The nanobody discussed here covered a mostly helical surface of the FAD assembly factor SdhE from Pseudomonas syringae pv. syringae, along with nearby loops and the C-terminal tail. All structures and outcomes came from computation, and no affinity was measured.

SdhE sequence: MVEDVELNRLYWHSRRGMLELDVLLVPFVREVYPHLNDVDRDLYRRLLTCEDQDMFGWFMQRAESEDAELQRMVRMILDRVQPQ

Starting nanobody: EVQLVESGGGVVQPGGSLRLSCAASGFSIRRYVLYWYRQAAGIERELIASIFPDGDTDYVDSVKGRFTISRDNSENTMYLQMNSLRAEDTGLYYCAAVLLFRDSSGELSAAEYWGQGTLVTVSS

Computed backbone of the complex, before any changes:
Amino acid sequence: MVEDVELNRLYWHSRRGMLELDVLLVPFVREVYPHLNDVDRDLYRRLLTCEDQDMFGWFMQRAESEDAELQRMVRMILDRVQPQ
Amino acid sequence: EVQLVESGGGVVQPGGSLRLSCAASGFSIRRYVLYWYRQAAGIERELIASIFPDGDTDYVDSVKGRFTISRDNSENTMYLQMNSLRAEDTGLYYCAAVLLFRDSSGELSAAEYWGQGTLVTVSS
Repeated sequence: MVEDVELNRLYWHSRRGMLELDVLLVPFVREVYPHLNDVDRDLYRRLLTCEDQDMFGWFMQRAESEDAELQRMVRMILDRVQPQ
Repeated sequence: EVQLVESGGGVVQPGGSLRLSCAASGFSIRRYVLYWYRQAAGIERELIASIFPDGDTDYVDSVKGRFTISRDNSENTMYLQMNSLRAEDTGLYYCAAVLLFRDSSGELSAAEYWGQGTLVTVSS
């Protein structure tokens, strides 16, 4: 479907080297990002500019982003996590 | 007791090959994302390869084309085939397994396990 330079670059940026982030971000960019509208694609790219420690805190629900749109993207990613 | 145990490390000449194994016990790897990391002296630990439950793989550029990660759920083991080894591949190689899941209250939780490492030395 989408196999362009942009997607490959996003794969690299989604790999943070922190295990918990990689488990969330890599499947999302592979499976969901190509089907997002332009607004949500931009939002995901903006999320990737955040510091790893900030994102980790948001995904583990220790804090929330002050940016409501970033928090919406965080929830979208988390909604894919299944019960054990 | 949950464990990941790496094996297969050793001394090899440049251009040689090694196959590392990461055997899991106490849990099934089937739903886990599995990783290989390495750490050379004086350098931060580096993610080099990952493999997802569906078999999809990712590699850092420096090993792409030379290393192959694979998993065998029936043997509860992950592998790293390392070919065309170079001096810069020398280091301590770790495996890790991560599963994110929702607990009974609906909160995000993680199971994360690490091995102790196996040493790979590439020298003439």

Each round mutated the incumbent, meaning the best design up to that point. Mutated residues always belong to the nanobody, and the residues they touch belong to SdhE.

## Round 1: Phe101Tyr, Leu108Ile

Both mutations lay in CDR3. The starting design had no reliable placement on SdhE, so its contacts were unknown. Predicted binding was greatly improved, and the variant became the incumbent. Tyr101 rested against target Gln84, while Ile108 nestled among Met60, Gln61, Leu78 and Val81 and hydrogen-bonded to Gln61 through its backbone. Isoleucine's shape may suit that largely hydrophobic patch, but neither mutation was tested alone.

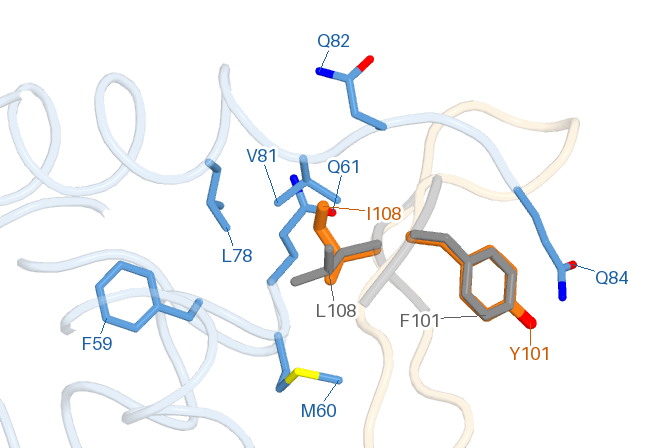
Leu108Ile and Phe101Tyr near target Met60, Leu78, Val81 and Gln84, with old side chains gray, new ones orange and target residues blue. Here and below, any dashes link polar atoms that lie close in one sampled model; the description keeps to bonds found in a majority of the models.

## Round 2: Tyr35Val, Tyr59Asp, Tyr101Leu

Tyr35 in CDR1 had touched target Leu19 and hydrogen-bonded to its backbone, Tyr59 in CDR2 had grazed Arg15, and Tyr101 had met Gln84. Predicted affinity was far lower. No trustworthy complex emerged, perhaps because so much aromatic surface was removed at once.

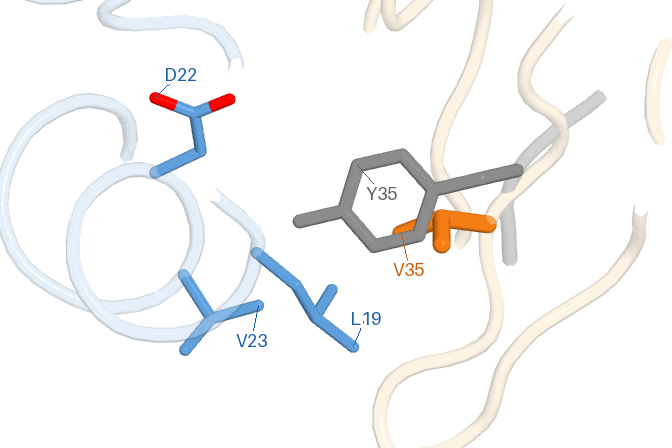
Tyr35Val beside target Leu19, Asp22 and Val23.

## Round 3: Glu107Tyr, Glu112Lys

In CDR3, Glu107 had brushed target Gln61, and Glu112 had touched Leu19 close to the similarly charged Glu20. Predicted binding was essentially unchanged, so the incumbent stayed. Tyr107 remained peripheral, while Lys112 formed a salt bridge with Glu20. The contacts did not explain why this better charge match brought no benefit.

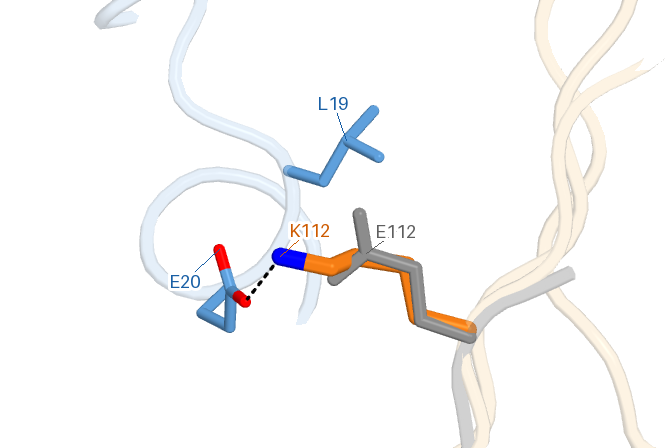
Glu112Lys beside target Leu19 and Glu20.

## Round 4: Tyr35Ile, Asp56Tyr, Ile108Met

Tyr35 had hydrogen-bonded to target Leu19, Asp56 in CDR2 had formed a salt bridge with Arg30, and Ile108 had occupied the hydrophobic patch. Predicted affinity was about the same, and nothing was kept. Ile35 lost the hydrogen bond and Met108 missed Met60, but Tyr56 covered Val26 and Arg30, and binder Asp54 took over the salt bridge. Gains and losses may have cancelled.

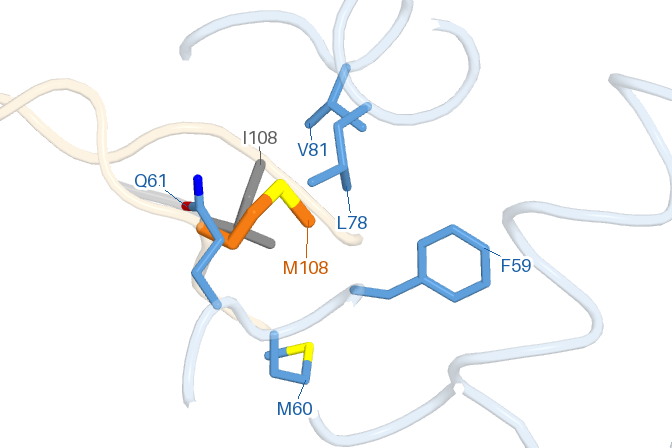
Ile108Met among target Met60, Gln61, Leu78 and Val81.

## Round 5: Asp58Tyr, Tyr101Asp

Asp58 in CDR2 had hydrogen-bonded to target Tyr11, and Tyr101 had leaned on Gln84. The pair sharply reduced predicted binding and left the placement uncertain. An aspartate may be unwelcome beside the target's terminal carboxylate, though added bulk at position 58 could also have been responsible.

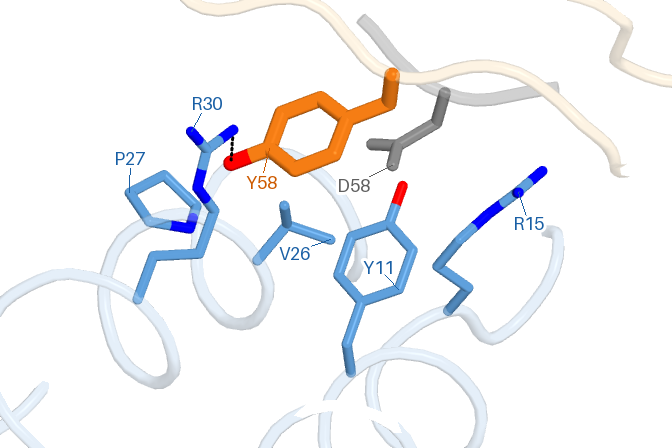
Asp58Tyr with target Tyr11, Arg15 and Arg30.

## Round 6: Asp56Tyr, Asp58Met, Arg102Gly

The aspartates had engaged target Arg30 and Tyr11. Arg102 in CDR3 had hydrogen-bonded to the backbone of Leu78 and Val81, while its own backbone paired with those of Gln82 and Gln84. Predicted affinity was much lower, with no dependable pose. Glycine has no side chain and is very flexible, so it may have loosened the hold on the tail, although its effect was not isolated.

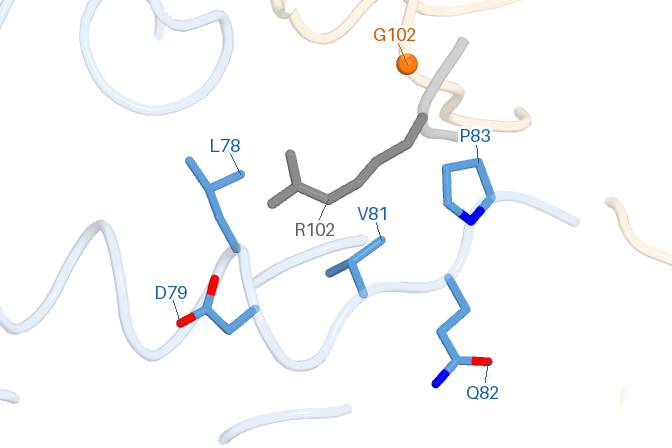
Arg102Gly near target Leu78, Val81 and Gln82.

## Round 7: Arg31Asn, Phe52Tyr, Tyr101Phe

Arg31 in CDR1 had hydrogen-bonded to the backbone of target Pro83, Phe52 in CDR2 had covered Val26 and Pro27, and Tyr101 had contacted Gln84. Predicted binding was greatly reduced. Without a credible complex, the loss could not be traced to any one change.

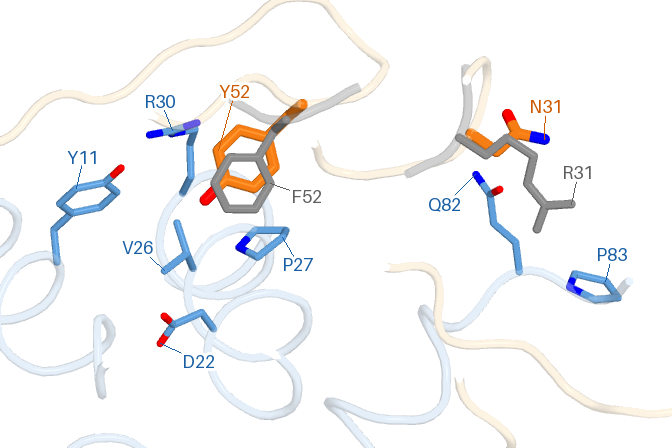
Phe52Tyr and Arg31Asn with target Val26, Pro27 and Pro83.

## Round 8: Asp56Gln, Arg102Trp, Ile108Asn

The old residues had held target Arg30, the tail and the hydrophobic patch, respectively. The variant had far lower predicted affinity and could not be placed reliably. Losing a salt bridge and arginine's hydrogen bonds, while making a greasy contact polar, was probably too much together.

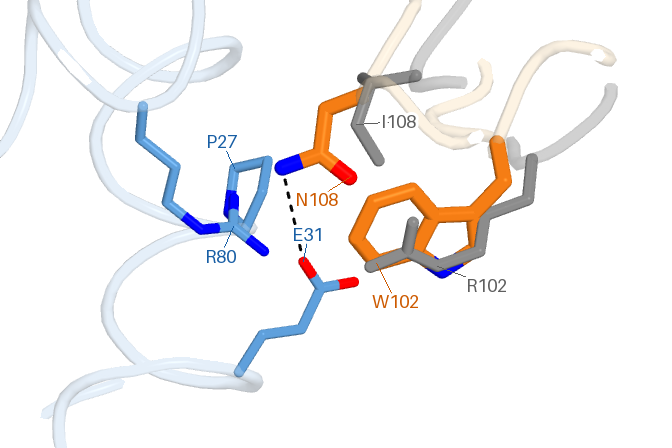
Arg102Trp and Ile108Asn near target Pro27, Glu31 and Arg80, with the old binder overlaid on the new pose.

## Round 9: Ile108Tyr

Ile108 had sat among target Met60, Gln61, Leu78 and Val81. This mutation alone severely reduced predicted binding, leaving no convincing pose. The patch probably could not accommodate a large, rigid ring with a polar tip.

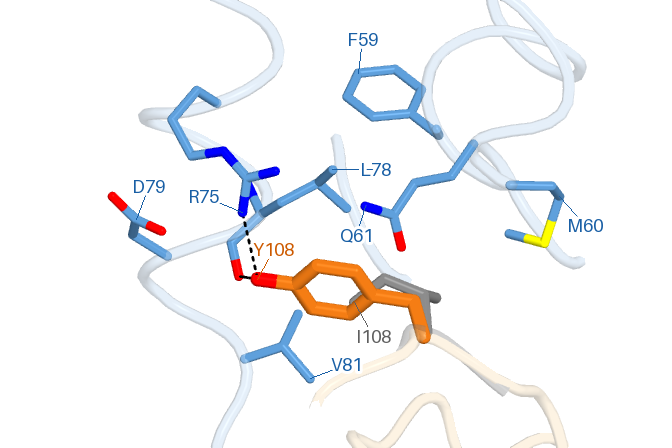
Ile108Tyr with target Met60, Gln61, Leu78 and Val81.

## Round 10: Asp56Val, Leu100Val, Glu112Arg

Asp56 had paired with target Arg30, Leu100 in CDR3 had touched Glu20, Val23 and Leu24, and Glu112 had sat near Glu20. Predicted affinity was higher, and all three mutations were carried forward. Val56 still touched Arg30, Val100 added Met60 and Val81 to leucine's contacts, and Arg112 formed a salt bridge with Glu20. A closer hydrophobic fit and the charge reversal may both have helped, though a similar reversal had brought no net gain in round 3.

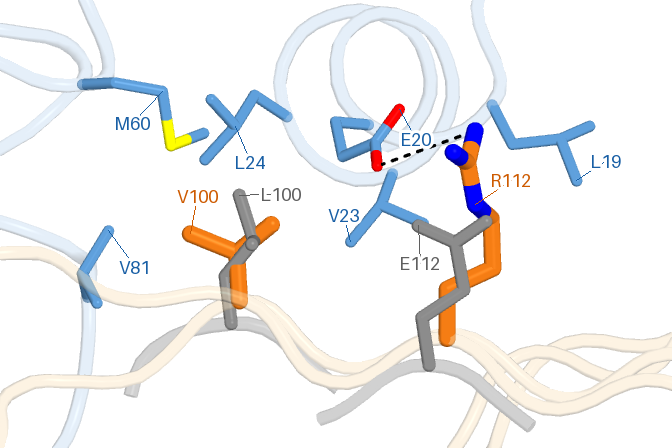
Leu100Val and Glu112Arg with target Glu20, Val23, Leu24, Met60 and Val81.

## Round 11: Val33Ile, Asp54Trp

Val33 in CDR1 had rested on target Val23, and Asp54 in CDR2 had formed a salt bridge with Arg30, near the acidic Glu31. Predicted binding was heavily reduced, and the pose was doubtful. Both replacements were larger, so crowding was plausible, as was the loss of the charge pair.

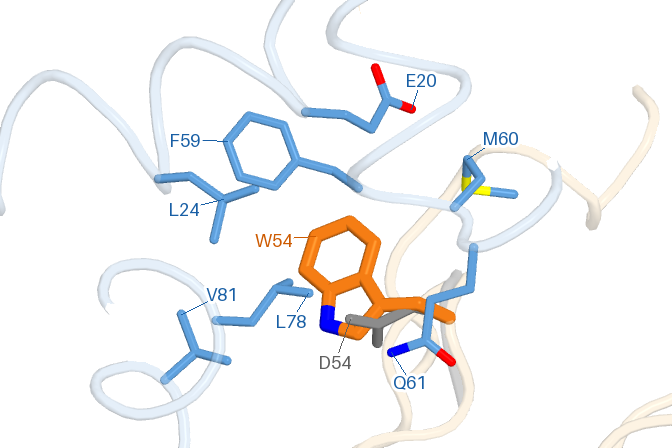
Asp54Trp near target Glu20, Leu24 and Met60, with the old binder overlaid on the new pose.

## Round 12: Arg112Lys

Arg112 had paired with target Glu20. Predicted affinity held steady, and the incumbent kept its arginine. Lysine made the same salt bridge, suggesting that either positive side chain would serve.

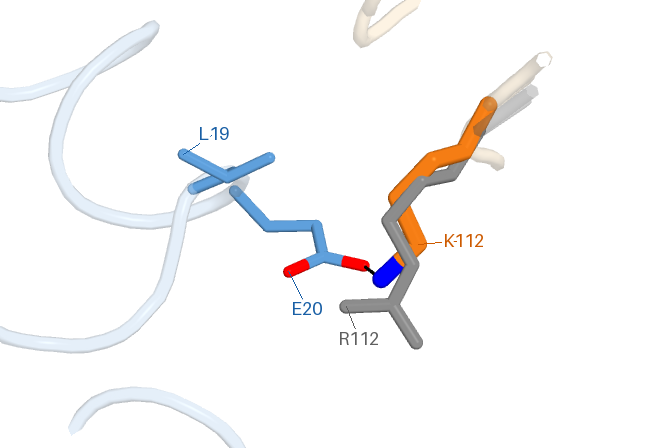
Arg112Lys beside target Leu19 and Glu20.

## Round 13: Tyr101Phe, Ala110Arg, Arg112Ala

Tyr101 had touched target Gln84, Ala110 in CDR3 had skimmed Glu20 and Met60, and Arg112 had bridged to Glu20. Predicted binding was reduced. Phe101 still met Gln84, and Arg110 took over the salt bridge, but close to the target's positive Arg62. That repulsion may have contributed. So may the missing hydroxyl, since the start and round 7 also had Phe101 and fared poorly.

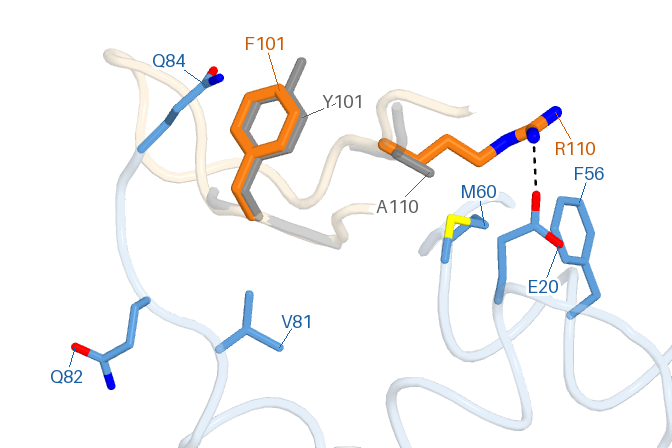
Tyr101Phe and Ala110Arg with target Glu20, Met60 and Gln84.

## Round 14: Arg31Asn, Phe52Tyr, Leu99Gly

Arg31 had bonded to target Pro83, Phe52 had covered Val26 and Pro27, and Leu99 in CDR3 had only just reached Gln84. There was no real change in predicted affinity, and the incumbent stood. Tyr52 kept phenylalanine's contacts, while Asn31 and Gly99 made no lasting ones. This tolerance pointed toward Tyr101Phe as the problem in round 7, although the backgrounds differed.

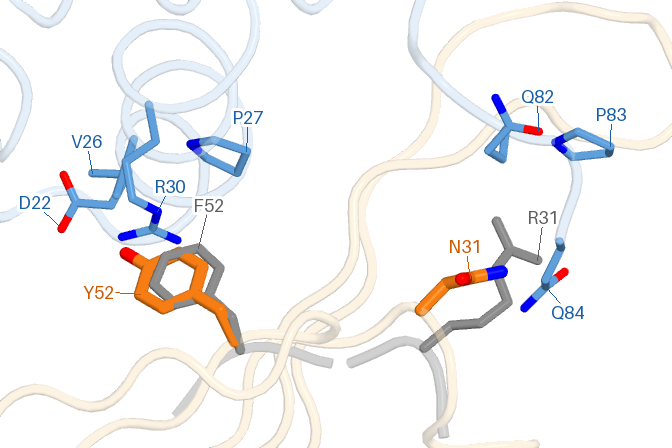
Phe52Tyr and Arg31Asn near target Val26, Pro27, Pro83 and Gln84.

## Round 15: Ala110Ser

Ala110 had made only glancing contact with target Glu20 and Met60. The swap left predicted binding about unchanged and was not kept. Ser110 hydrogen-bonded to Glu20, while binder Asp58 lost its bond to Tyr11. The new bond may simply have replaced one to water.

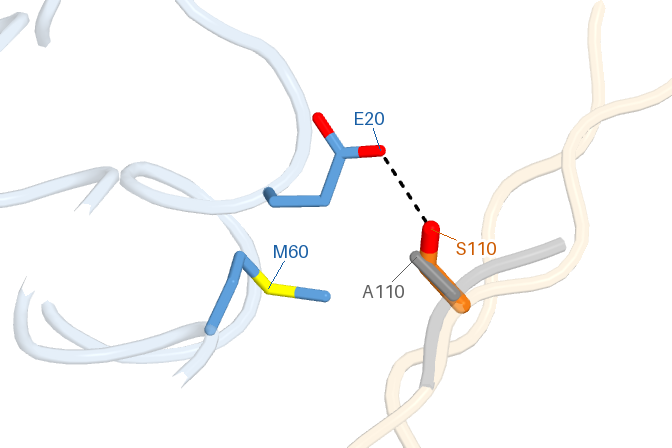
Ala110Ser beside target Glu20 and Met60.

## Round 16: Val56Tyr

Val56 had touched only target Arg30. Predicted binding improved, making this variant the incumbent. Tyr56 lay across both Val26 and Arg30, and the wider coverage apparently outweighed binder Asp58 losing Tyr11. In rounds 4 and 6, companion mutations or the earlier background may have masked this benefit.

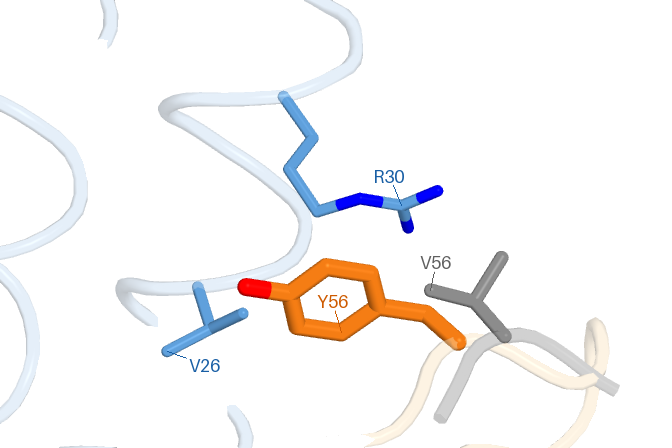
Val56Tyr beside target Val26 and Arg30.

## Round 17: Arg31Trp, Tyr56Thr

Arg31 had bonded to the backbone of target Pro83, and Tyr56 had spanned Val26 and Arg30. Predicted affinity came out lower. Trp31 merely grazed Gln84, Thr56 missed Val26, and binder Asp54 lost its salt bridge. Because Arg31 had seemed dispensable in round 14, losing the tyrosine ring was the likelier cause, though tryptophan could have carried its own cost.

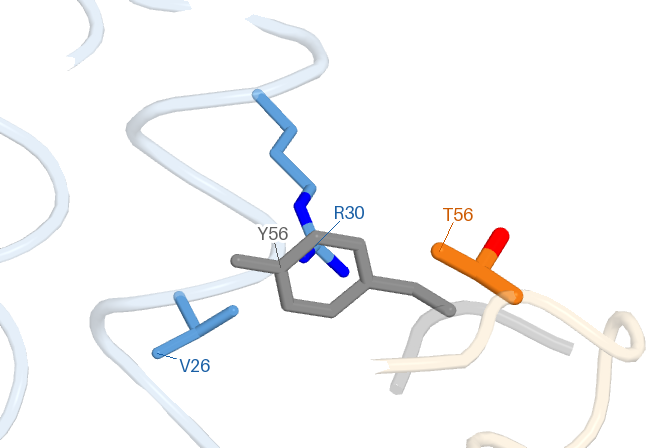
Tyr56Thr beside target Val26 and Arg30.

## Round 18: Asp54Trp

Asp54 had paired with target Arg30 while lying close to Glu31. Predicted binding was greatly reduced. Trp54 lay against Pro27 and Arg30, but the salt bridge was gone, and binder Phe52 and Tyr56 lost Pro27 and Arg30, respectively. The bulky ring seemed to displace its neighbours, and it could also account for round 11.

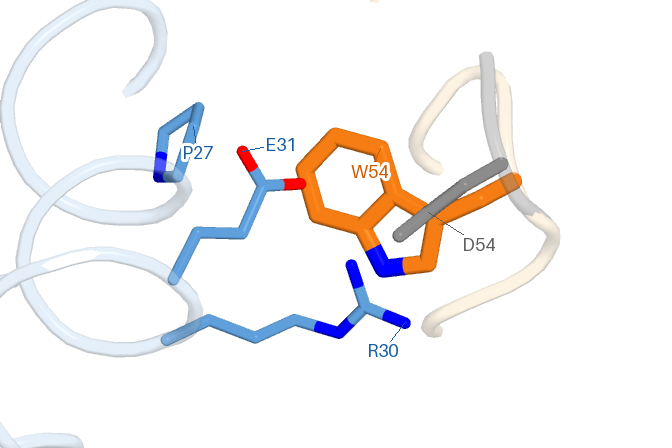
Asp54Trp with target Pro27, Arg30 and Glu31.

## The best design and its lessons

The round 16 variant was the best overall, with far higher predicted affinity than the start. It carried Asp56Tyr, Leu100Val, Phe101Tyr, Leu108Ile and Glu112Arg, and its interface was modelled with confidence.

Final nanobody: EVQLVESGGGVVQPGGSLRLSCAASGFSIRRYVLYWYRQAAGIERELIASIFPDGYTDYVDSVKGRFTISRDNSENTMYLQMNSLRAEDTGLYYCAAVLVYRDSSGEISAARYWGQGTLVTVSS

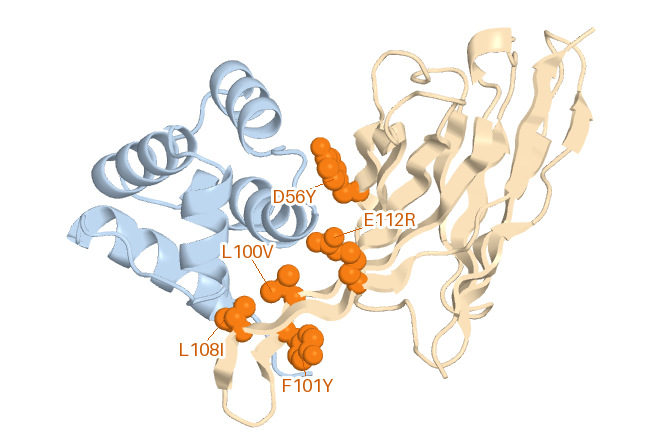
The final complex, with SdhE pale blue, the nanobody pale orange and side chains that differ from the start as orange spheres.

In CDR3, the predictions favored compact hydrophobic residues: Val100 against target Val23, Leu24 and Val81, and Ile108 among Met60, Leu78 and Val81. Binder Tyr101 and Arg102 held the target's tail, although neither was tested alone. Either arginine or lysine at position 112 suited target Glu20.

In CDR2, they favored an aromatic ring at 52 over target Val26 and Pro27, a small acid at 54 facing Arg30, and tyrosine at 56 across Val26 and Arg30. Binder Ser50 and Asp58 added polar contacts with target Arg15, while binder Val33, Tyr35, Tyr37 and Val98 covered target Leu19 and Val23.

The clearest things to avoid were large rings at binder positions 54 and 108, each of which greatly reduced predicted binding on its own. Every variant that replaced Asp58, Tyr101 or Arg102 also fell behind, whereas positions 31, 99, 107 and 110 each tolerated a substitution without predicted gain.